# A nanobody against the helical face of a phage-related protein

A tyrosine projects from a helix of the target, a phage-related protein from Bacillota, amid small hydrophobic residues and scattered charges. The binder is a nanobody directed at this surface. All structures and outcomes here come from computational prediction, so real binding may differ.

Target sequence: MFNKKNNIFVRTPDLKLQTYHTSGGKDLIIEYLDSLPKDESALGYAILEMLANRGFEALEALETRQVRGKLWEIKFRRKNRIFYAVVEDGCVYLLHACKKQKGKAEIHEIETALQRMKEIL

Starting nanobody: QVQLVESGGGVVQAGGSLRLSCAASGSNFDIVGMAWYRQAPGNVRRLVAAISGSGRHKNYEDSVRGRFTISRDNAENTVSLQMNSLKPEDTAIYYCNVYYVDEDTEKLYESWGQGTQVTVSS

A model of the two together, with the target as the first chain:
């Protein structure tokens, strides 16, 4: 489910976008976007709006890269990326967001996204 | 592709109010985000306020929070900035910014208006 109860999902025919939440209900994708400089955050929200409205078809309009198996990433401005998988019925599931890292830190970011992907499959 | 036209700028006394409007025009597009930026003389262009395509999410630069309100109208192709309690420091050229999807290419684009001058005098 997209992150807000009063959002556009009330009026759409199908669920098209989900974001990873902690067991306590915190939306980790939104938390990341809200931590960014305002201009980067604005673009991040535009990307989420595209995905919520258009589903997986919106991915063709975005800069994406396959990371491993079903795990992919969306890249945007100043090294931001959002890891995702397309799950049943074409729903885009956003798993983890971060800046591009190097070395062991990069491996840890990818492993976090992979673990979350396993939880939802 | 999408063209933006700002209006509502002008000269106003400190403490006064102005309402900026920005209309997006073109064919076969879908707006996914809109914003106002401003640029004072000798400075870089900075974000003032942003609103998501649905209108659900808004953010503001700290210096304008509580004084400015960004909103979209029912047409979804127009964004407004209500500016209250204006200060001389708000003097700048204000630019409309839009993220949109072109339905023909299915790509995400960014477009800017030409700018509208806001001058706040003492």
């Amino acid at each position: 489910m997209f992150n807000k109860k009063n959002n556009i999902f009330v009026r759409t025919p199908d669920l098209k976008l989900q974001t990873y939440h902690t067991s306590g209900g915190k939306d980790l994708i939104i938390e990341y976007l809200d931590s960014l400089p305002k201009d980067e955050s604005a673009l991040g929200y535009a990307i989420l709006e595209m995905l919520a409205n258009r589903g997986f078809e919106a991915l063709e309009a975005l800069e994406t890269r396959q990371v491993r198996g079903k795990l992919w990433e969306i890249k945007f401005r100043r090294k931001n990326r959002i890891f995702y998988a397309v799950v049943e019925d074409g729903c885009v599931y956003l798993l983890h967001a971060c800046k591009k890292q190097k070395g062991k830190a990069e491996i840890h970011e990818i492993e976090t996204a992979l673990q979350r992907m396993k939880e939802i499959l | 592709q999408v063209q933006l036209v700002e209006s509502g700028g002008g000269v106003v006394q400190a403490g006064g109010s102005l309402r900026l409007s920005c209309a997006a025009s073109g064919s076969n597009f879908d707006i996914v985000g809109m914003a106002w930026y401003r640029q004072a003389p000798g400075n870089v262009r900075r974000l003032v306020a942003a609103i998501s395509g649905s209108g659900r999410h808004k953010n503001y630069e700290d210096s304008v929070r509580g004084r400015f309100t960004i909103s979209r109208d029912n047409a979804e192709n127009t964004v407004s900035l209500q500016m209250n309690s204006l200060k001389p420091e708000d003097t700048a050229i204000y630019y409309c910014n839009v993220y949109y999807v072109d339905e023909d290419t299915e790509k995400l684009y960014e477009s800017w208006g030409q700018g509208t001058q806001v001058t706040v005098s003492s």

Nanobody residues are numbered sequentially along the chain, not by an antibody scheme. At the start, CDR1 reaches the target's Ala46, Met50 and Arg54, CDR2 lies along Lys38, Tyr45 and Glu49, and CDR3 extends to Glu60 and Arg77. Each round mutates the incumbent, the best design so far, and is judged against it.

## CDR2 beside Tyr45 and Glu49

Problem: In round 1, is H57R in CDR2 predicted to leave binding better or worse?

Solution: Far worse. The binder's His57 packs against the target's Tyr45 and hydrogen-bonds to it, whereas the arginine variant has no reliable pose. A long, charged chain may be a poor substitute for a compact ring here. The starting design stays.

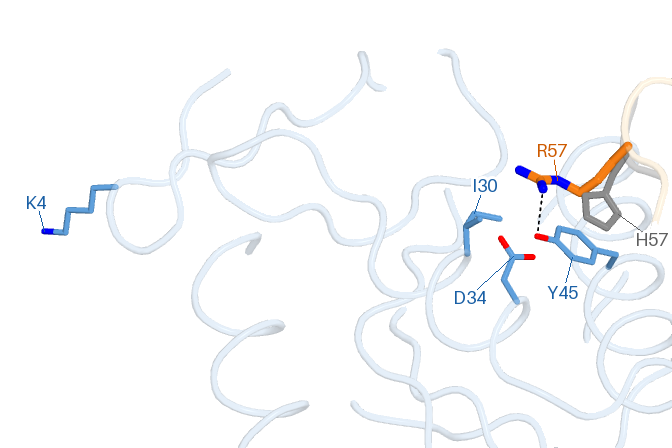
H57R near the target's Tyr45 and Asp34, with the old side chain gray, the new one orange and target residues blue. Dashes in these pictures mark polar contacts in a single prediction; a bond that most other predictions lack is treated as absent in the text.

Problem: What effect is H57I expected to have in round 2?

Solution: A favourable one: predicted binding improves, and this becomes the incumbent. Isoleucine gives up the hydrogen bond but still packs on the target's Tyr45, suggesting that covering the ring matters more. Elsewhere, the binder's Asp62 gains a salt bridge to Lys38, while its Val101 leaves Met50 and Arg54.

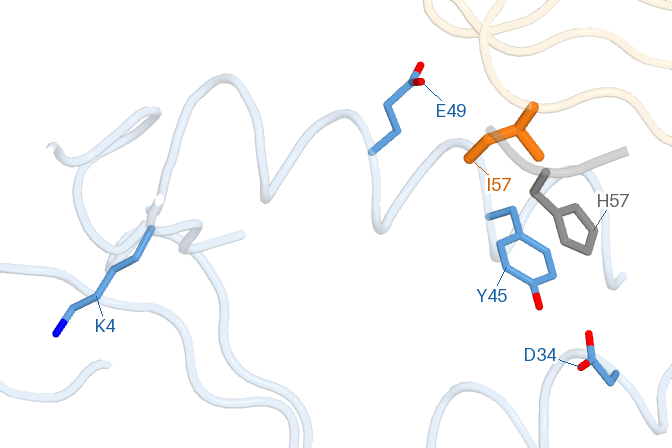
H57I with the target's Tyr45 and Glu49.

Problem: Does S52I, in round 3, impair predicted binding?

Solution: Yes, severely, and it is dropped. The binder's Ser52 hydrogen-bonds to the target's Glu49; isoleucine instead packs against Ala42, Tyr45, Ala46 and Glu49. The neighbouring Gly53 and Ser54 also lose their hydrogen bonds to Glu49, so the added bulk probably disturbs the loop's hold on that carboxylate.

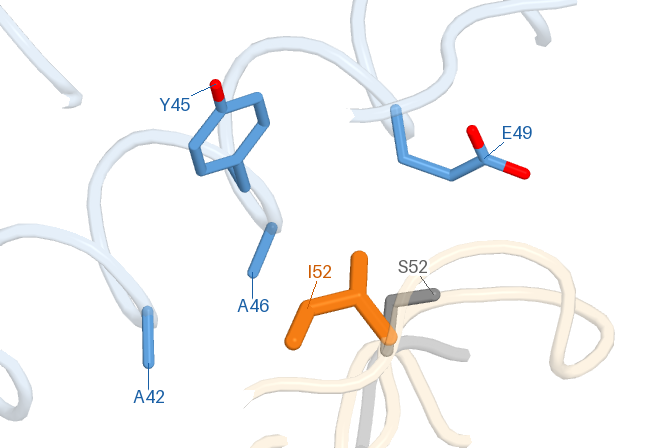
S52I among the target's Ala42, Tyr45, Ala46 and Glu49.

## Across the site, from Glu60 to Tyr45

Problem: Does the E106G variant of round 4 lose predicted affinity?

Solution: No, it is about the same, and the incumbent stays. In CDR3, Glu106 makes a backbone-to-backbone hydrogen bond with the target's Ala61. Glycine makes it too, which may be why the side chain is dispensable.

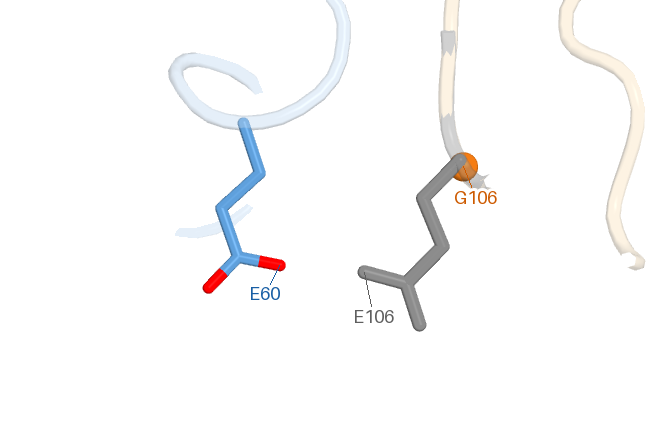
E106G beside the target's Glu60.

Problem: Does I57A leave modelled binding better or worse in round 5?

Solution: Far worse, so Ile57 remains. Isoleucine rests on the target's Tyr45, but alanine makes no consistent contact, presumably because a methyl group falls short. The binder also loses the Gly53 bond to Glu49 and the Asp62 bridge to Lys38, and new packing on Met50 does not compensate.

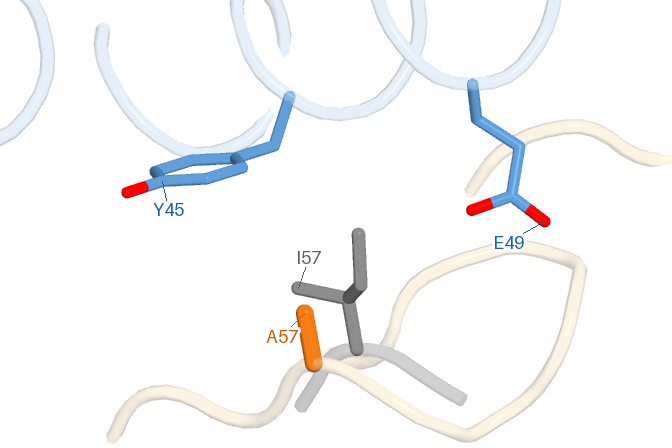
I57A with the target's Tyr45 and Glu49.

## The target's Arg54 and Arg77

Problem: How would you characterise the predicted effect of D30R in round 6?

Solution: Strongly unfavourable, and it is not kept. In this incumbent, Asp30 of CDR1 packs on the target's Arg54 and forms a salt bridge with it. With arginine, no dependable pose emerges, plausibly because a working charge pair is broken.

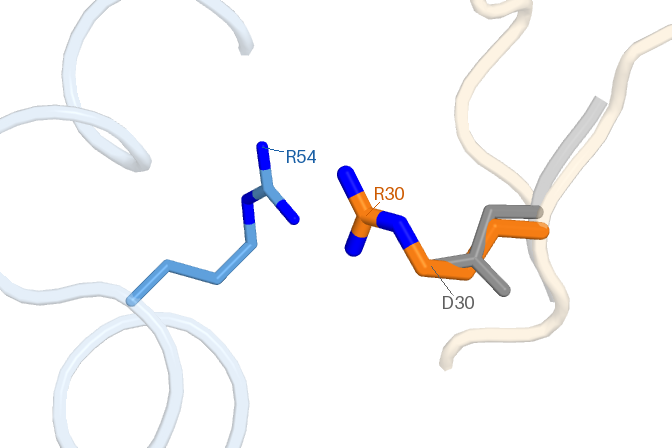
D30R opposite the target's Arg54.

Problem: Is E110D expected to impair binding in round 7?

Solution: Yes, greatly, so Glu110 stays. This CDR3 residue forms a salt bridge with the target's Arg77. Aspartate keeps the charge but is one carbon shorter and may not reach, although the variant's pose is too uncertain to confirm that.

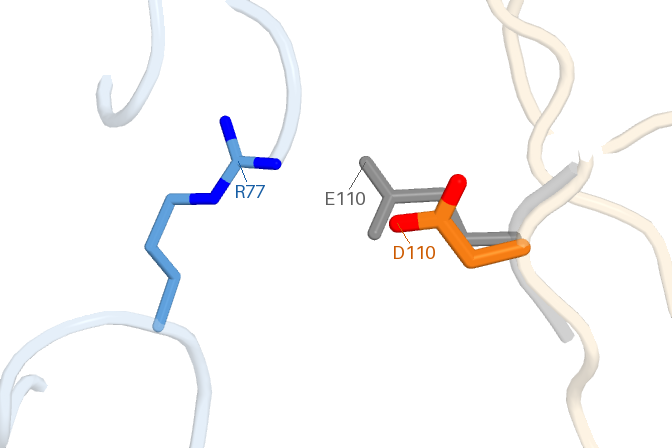
E110D near the target's Arg77, with the variant laid onto the earlier design's pose.

## CDR2 along the helix

Problem: Round 8 combines S52I, G53E and I57H. Does this variant lose predicted affinity?

Solution: No, it gains, and all three mutations pass into the new incumbent. The binder's Ile52 trades serine's hydrogen bond for packing on the target's Tyr45, Ala46 and Glu49. Glu53 keeps glycine's backbone bond to Glu49 despite bringing a like charge close, and the restored His57 packs on Tyr45 as isoleucine did. Unlike in round 3, the binder's Ser54 stays bonded to Glu49. Ile52 thus seems to depend on its neighbours, though no single mutation can be credited.

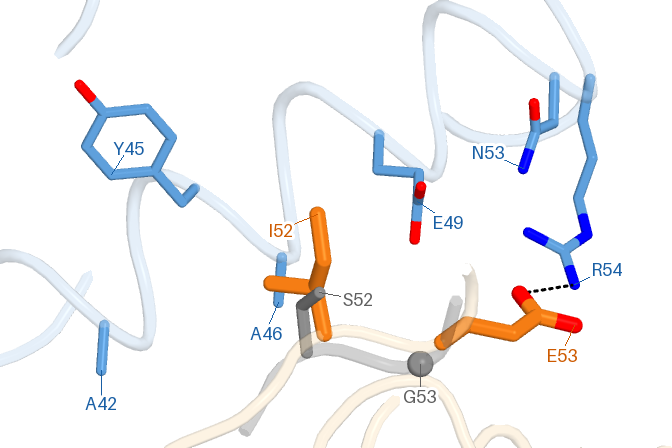
S52I and G53E along the target's Tyr45, Ala46, Glu49 and Asn53.

Problem: Do I52N, H57R and E106G together leave predicted binding better or worse in round 9?

Solution: Far worse, and none is kept. The binder's Asn52 hydrogen-bonds to the target's Glu49 but abandons isoleucine's packing on Tyr45 and Ala46. Arg57 still touches Tyr45, while Gly106 lacks glutamate's backbone bond to Ala61 and only grazes the target. The binder's Asn59 also lets go of Lys38. Any of these could contribute.

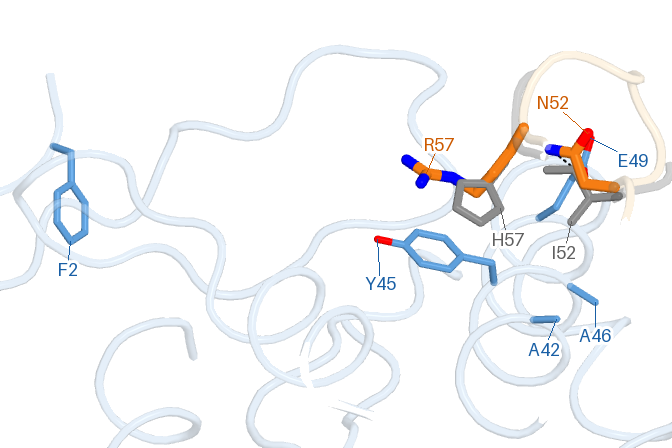
I52N and H57R near the target's Tyr45, Ala46 and Glu49.

Problem: What is the expected effect of H57R alone in round 10?

Solution: Unfavourable: predicted binding suffers, and His57 stays. Arginine packs on the target's Tyr45, as histidine does, and adds a salt bridge to Asp34; the binder's Asp30 also pairs with Arg54. These contacts do not explain the decline, though immobilising a flexible, charged chain may cost more than it returns.

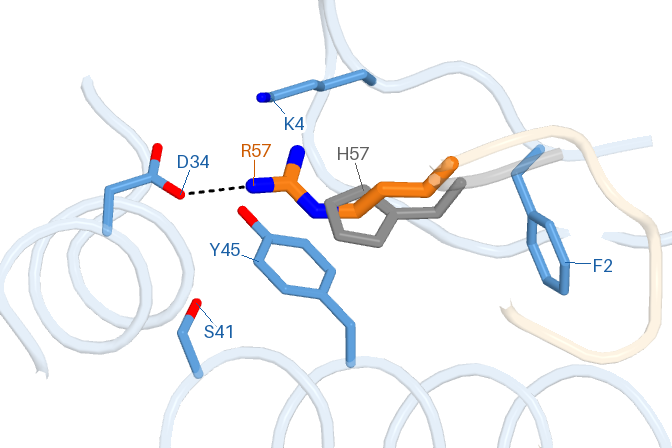
H57R with the target's Asp34 and Tyr45.

## CDR3 beside Ala61

Problem: Does L108S impair modelled binding in round 11?

Solution: Yes, heavily, and Leu108 is retained. Serine keeps leucine's backbone bond with the target's Ala61 and adds a hydrogen bond and packing there. However, the binder loses Tyr99's bond to Arg77 and Glu53's to Glu49. Leucine, which packs on Met50 in some of the models, may supply hydrophobic bulk that seats the loop.

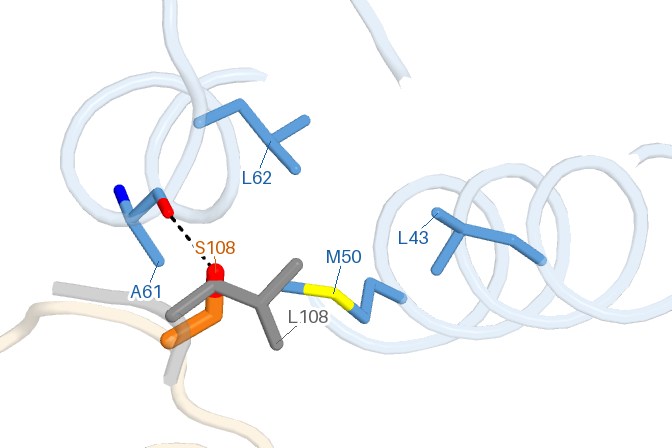
L108S near the target's Leu43, Met50, Ala61 and Leu62.

## From Tyr45 to Lys38

Problem: Is the H57S variant of round 12 predicted to lose affinity?

Solution: Yes, a great deal, so the incumbent stands. The binder's His57 lies against the target's Tyr45, and with serine the complex cannot be placed with confidence. Like alanine, serine is probably too small to cover the ring.

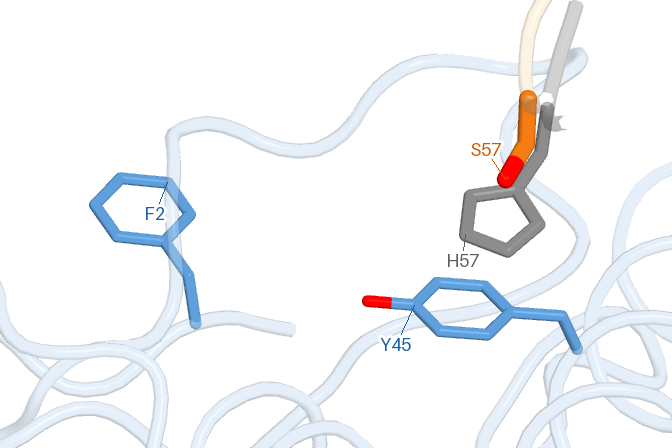
H57S with the target's Phe2 and Tyr45.

Problem: Is binding expected to be better or worse with N59F in round 13?

Solution: Far worse, and Asn59 stays. This CDR2 asparagine packs on the target's Lys38 and hydrogen-bonds to its backbone. Phenylalanine packs on Ser41, Ala42 and Tyr45 instead, and the binder's Tyr60 gains a backbone bond to Lys38. The new contacts apparently cannot replace a small polar anchor.

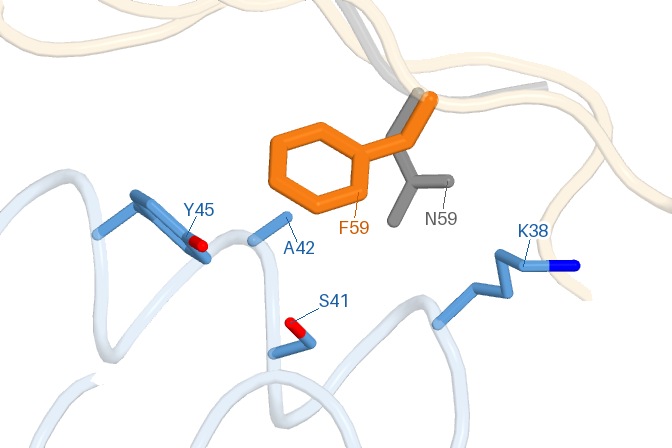
N59F among the target's Lys38, Ser41, Ala42 and Tyr45.

## Arg54 and Glu60

Problem: How would you characterise the predicted effect of D30R on the incumbent in round 14?

Solution: Favourable: modelled binding improves, and this becomes the incumbent. Here the binder's Asp30 scarcely meets the target's Arg54, so, unlike in round 6, there is no salt bridge to forfeit. Arg30 packs against Arg54 despite their like charges. Arginines can stack, but the contacts do not fully explain the gain.

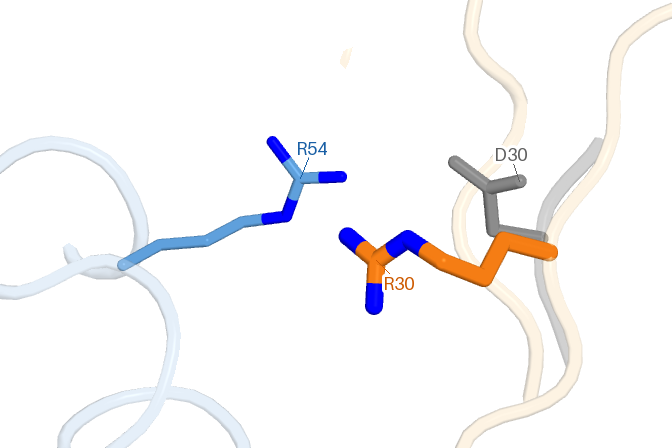
D30R beside the target's Arg54.

Problem: Does E106I impair predicted binding in round 15?

Solution: No, it is left about equal, and the incumbent stays. The binder's Glu106 sits near the like-charged Glu60 of the target and bonds to Ala61 through its backbone. Isoleucine loses that bond but removes the charge and packs on Glu60, changes that may cancel.

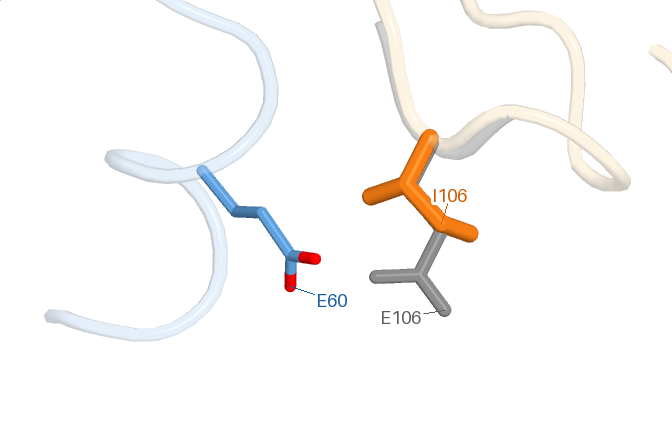
E106I beside the target's Glu60.

## The whole interface

The best design overall comes from round 14 and carries D30R, S52I and G53E, with His57 as at the start. It has a confident pose and is predicted to bind far better than the starting nanobody.

Final nanobody: QVQLVESGGGVVQAGGSLRLSCAASGSNFRIVGMAWYRQAPGNVRRLVAAIIESGRHKNYEDSVRGRFTISRDNAENTVSLQMNSLKPEDTAIYYCNVYYVDEDTEKLYESWGQGTQVTVSS

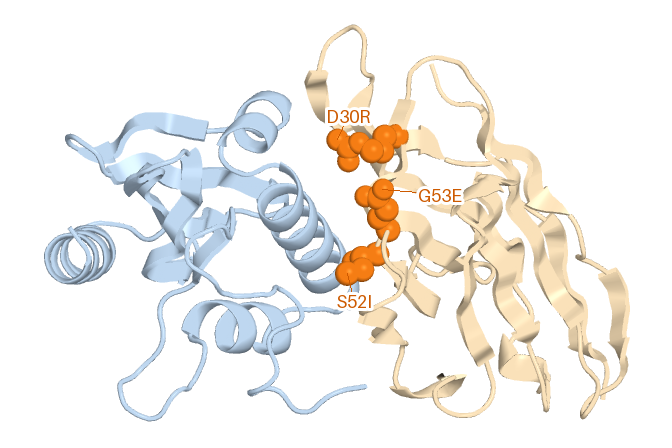
The final complex, with the target pale blue, the binder pale orange and side chains that differ from the start as orange spheres.

The predictions favor a binder that covers the target's Tyr45 while keeping hydrogen bonds to Glu49. Binder position 57 wants a medium-sized side chain, histidine or isoleucine depending on context, rather than alanine, serine or arginine. Isoleucine at 52 is favored in company with Glu53 and His57, where Ser54 still holds Glu49.

On the flanks, the models prefer polar Asn59 to phenylalanine at the target's Lys38, and hydrophobic Leu108 to serine beside Met50 and Ala61. The binder's Tyr99, never mutated, bonds to Arg77. Shortening Glu110 is disfavored where it bridges to that arginine, although the final model does not show this bridge. Position 106 tolerates glycine or isoleucine, and arginine at 30 is favored only where it displaces no salt bridge to Arg54. Above all, the predictions warn against adding contacts at the expense of existing anchors, or assuming a mutation behaves alike in every background.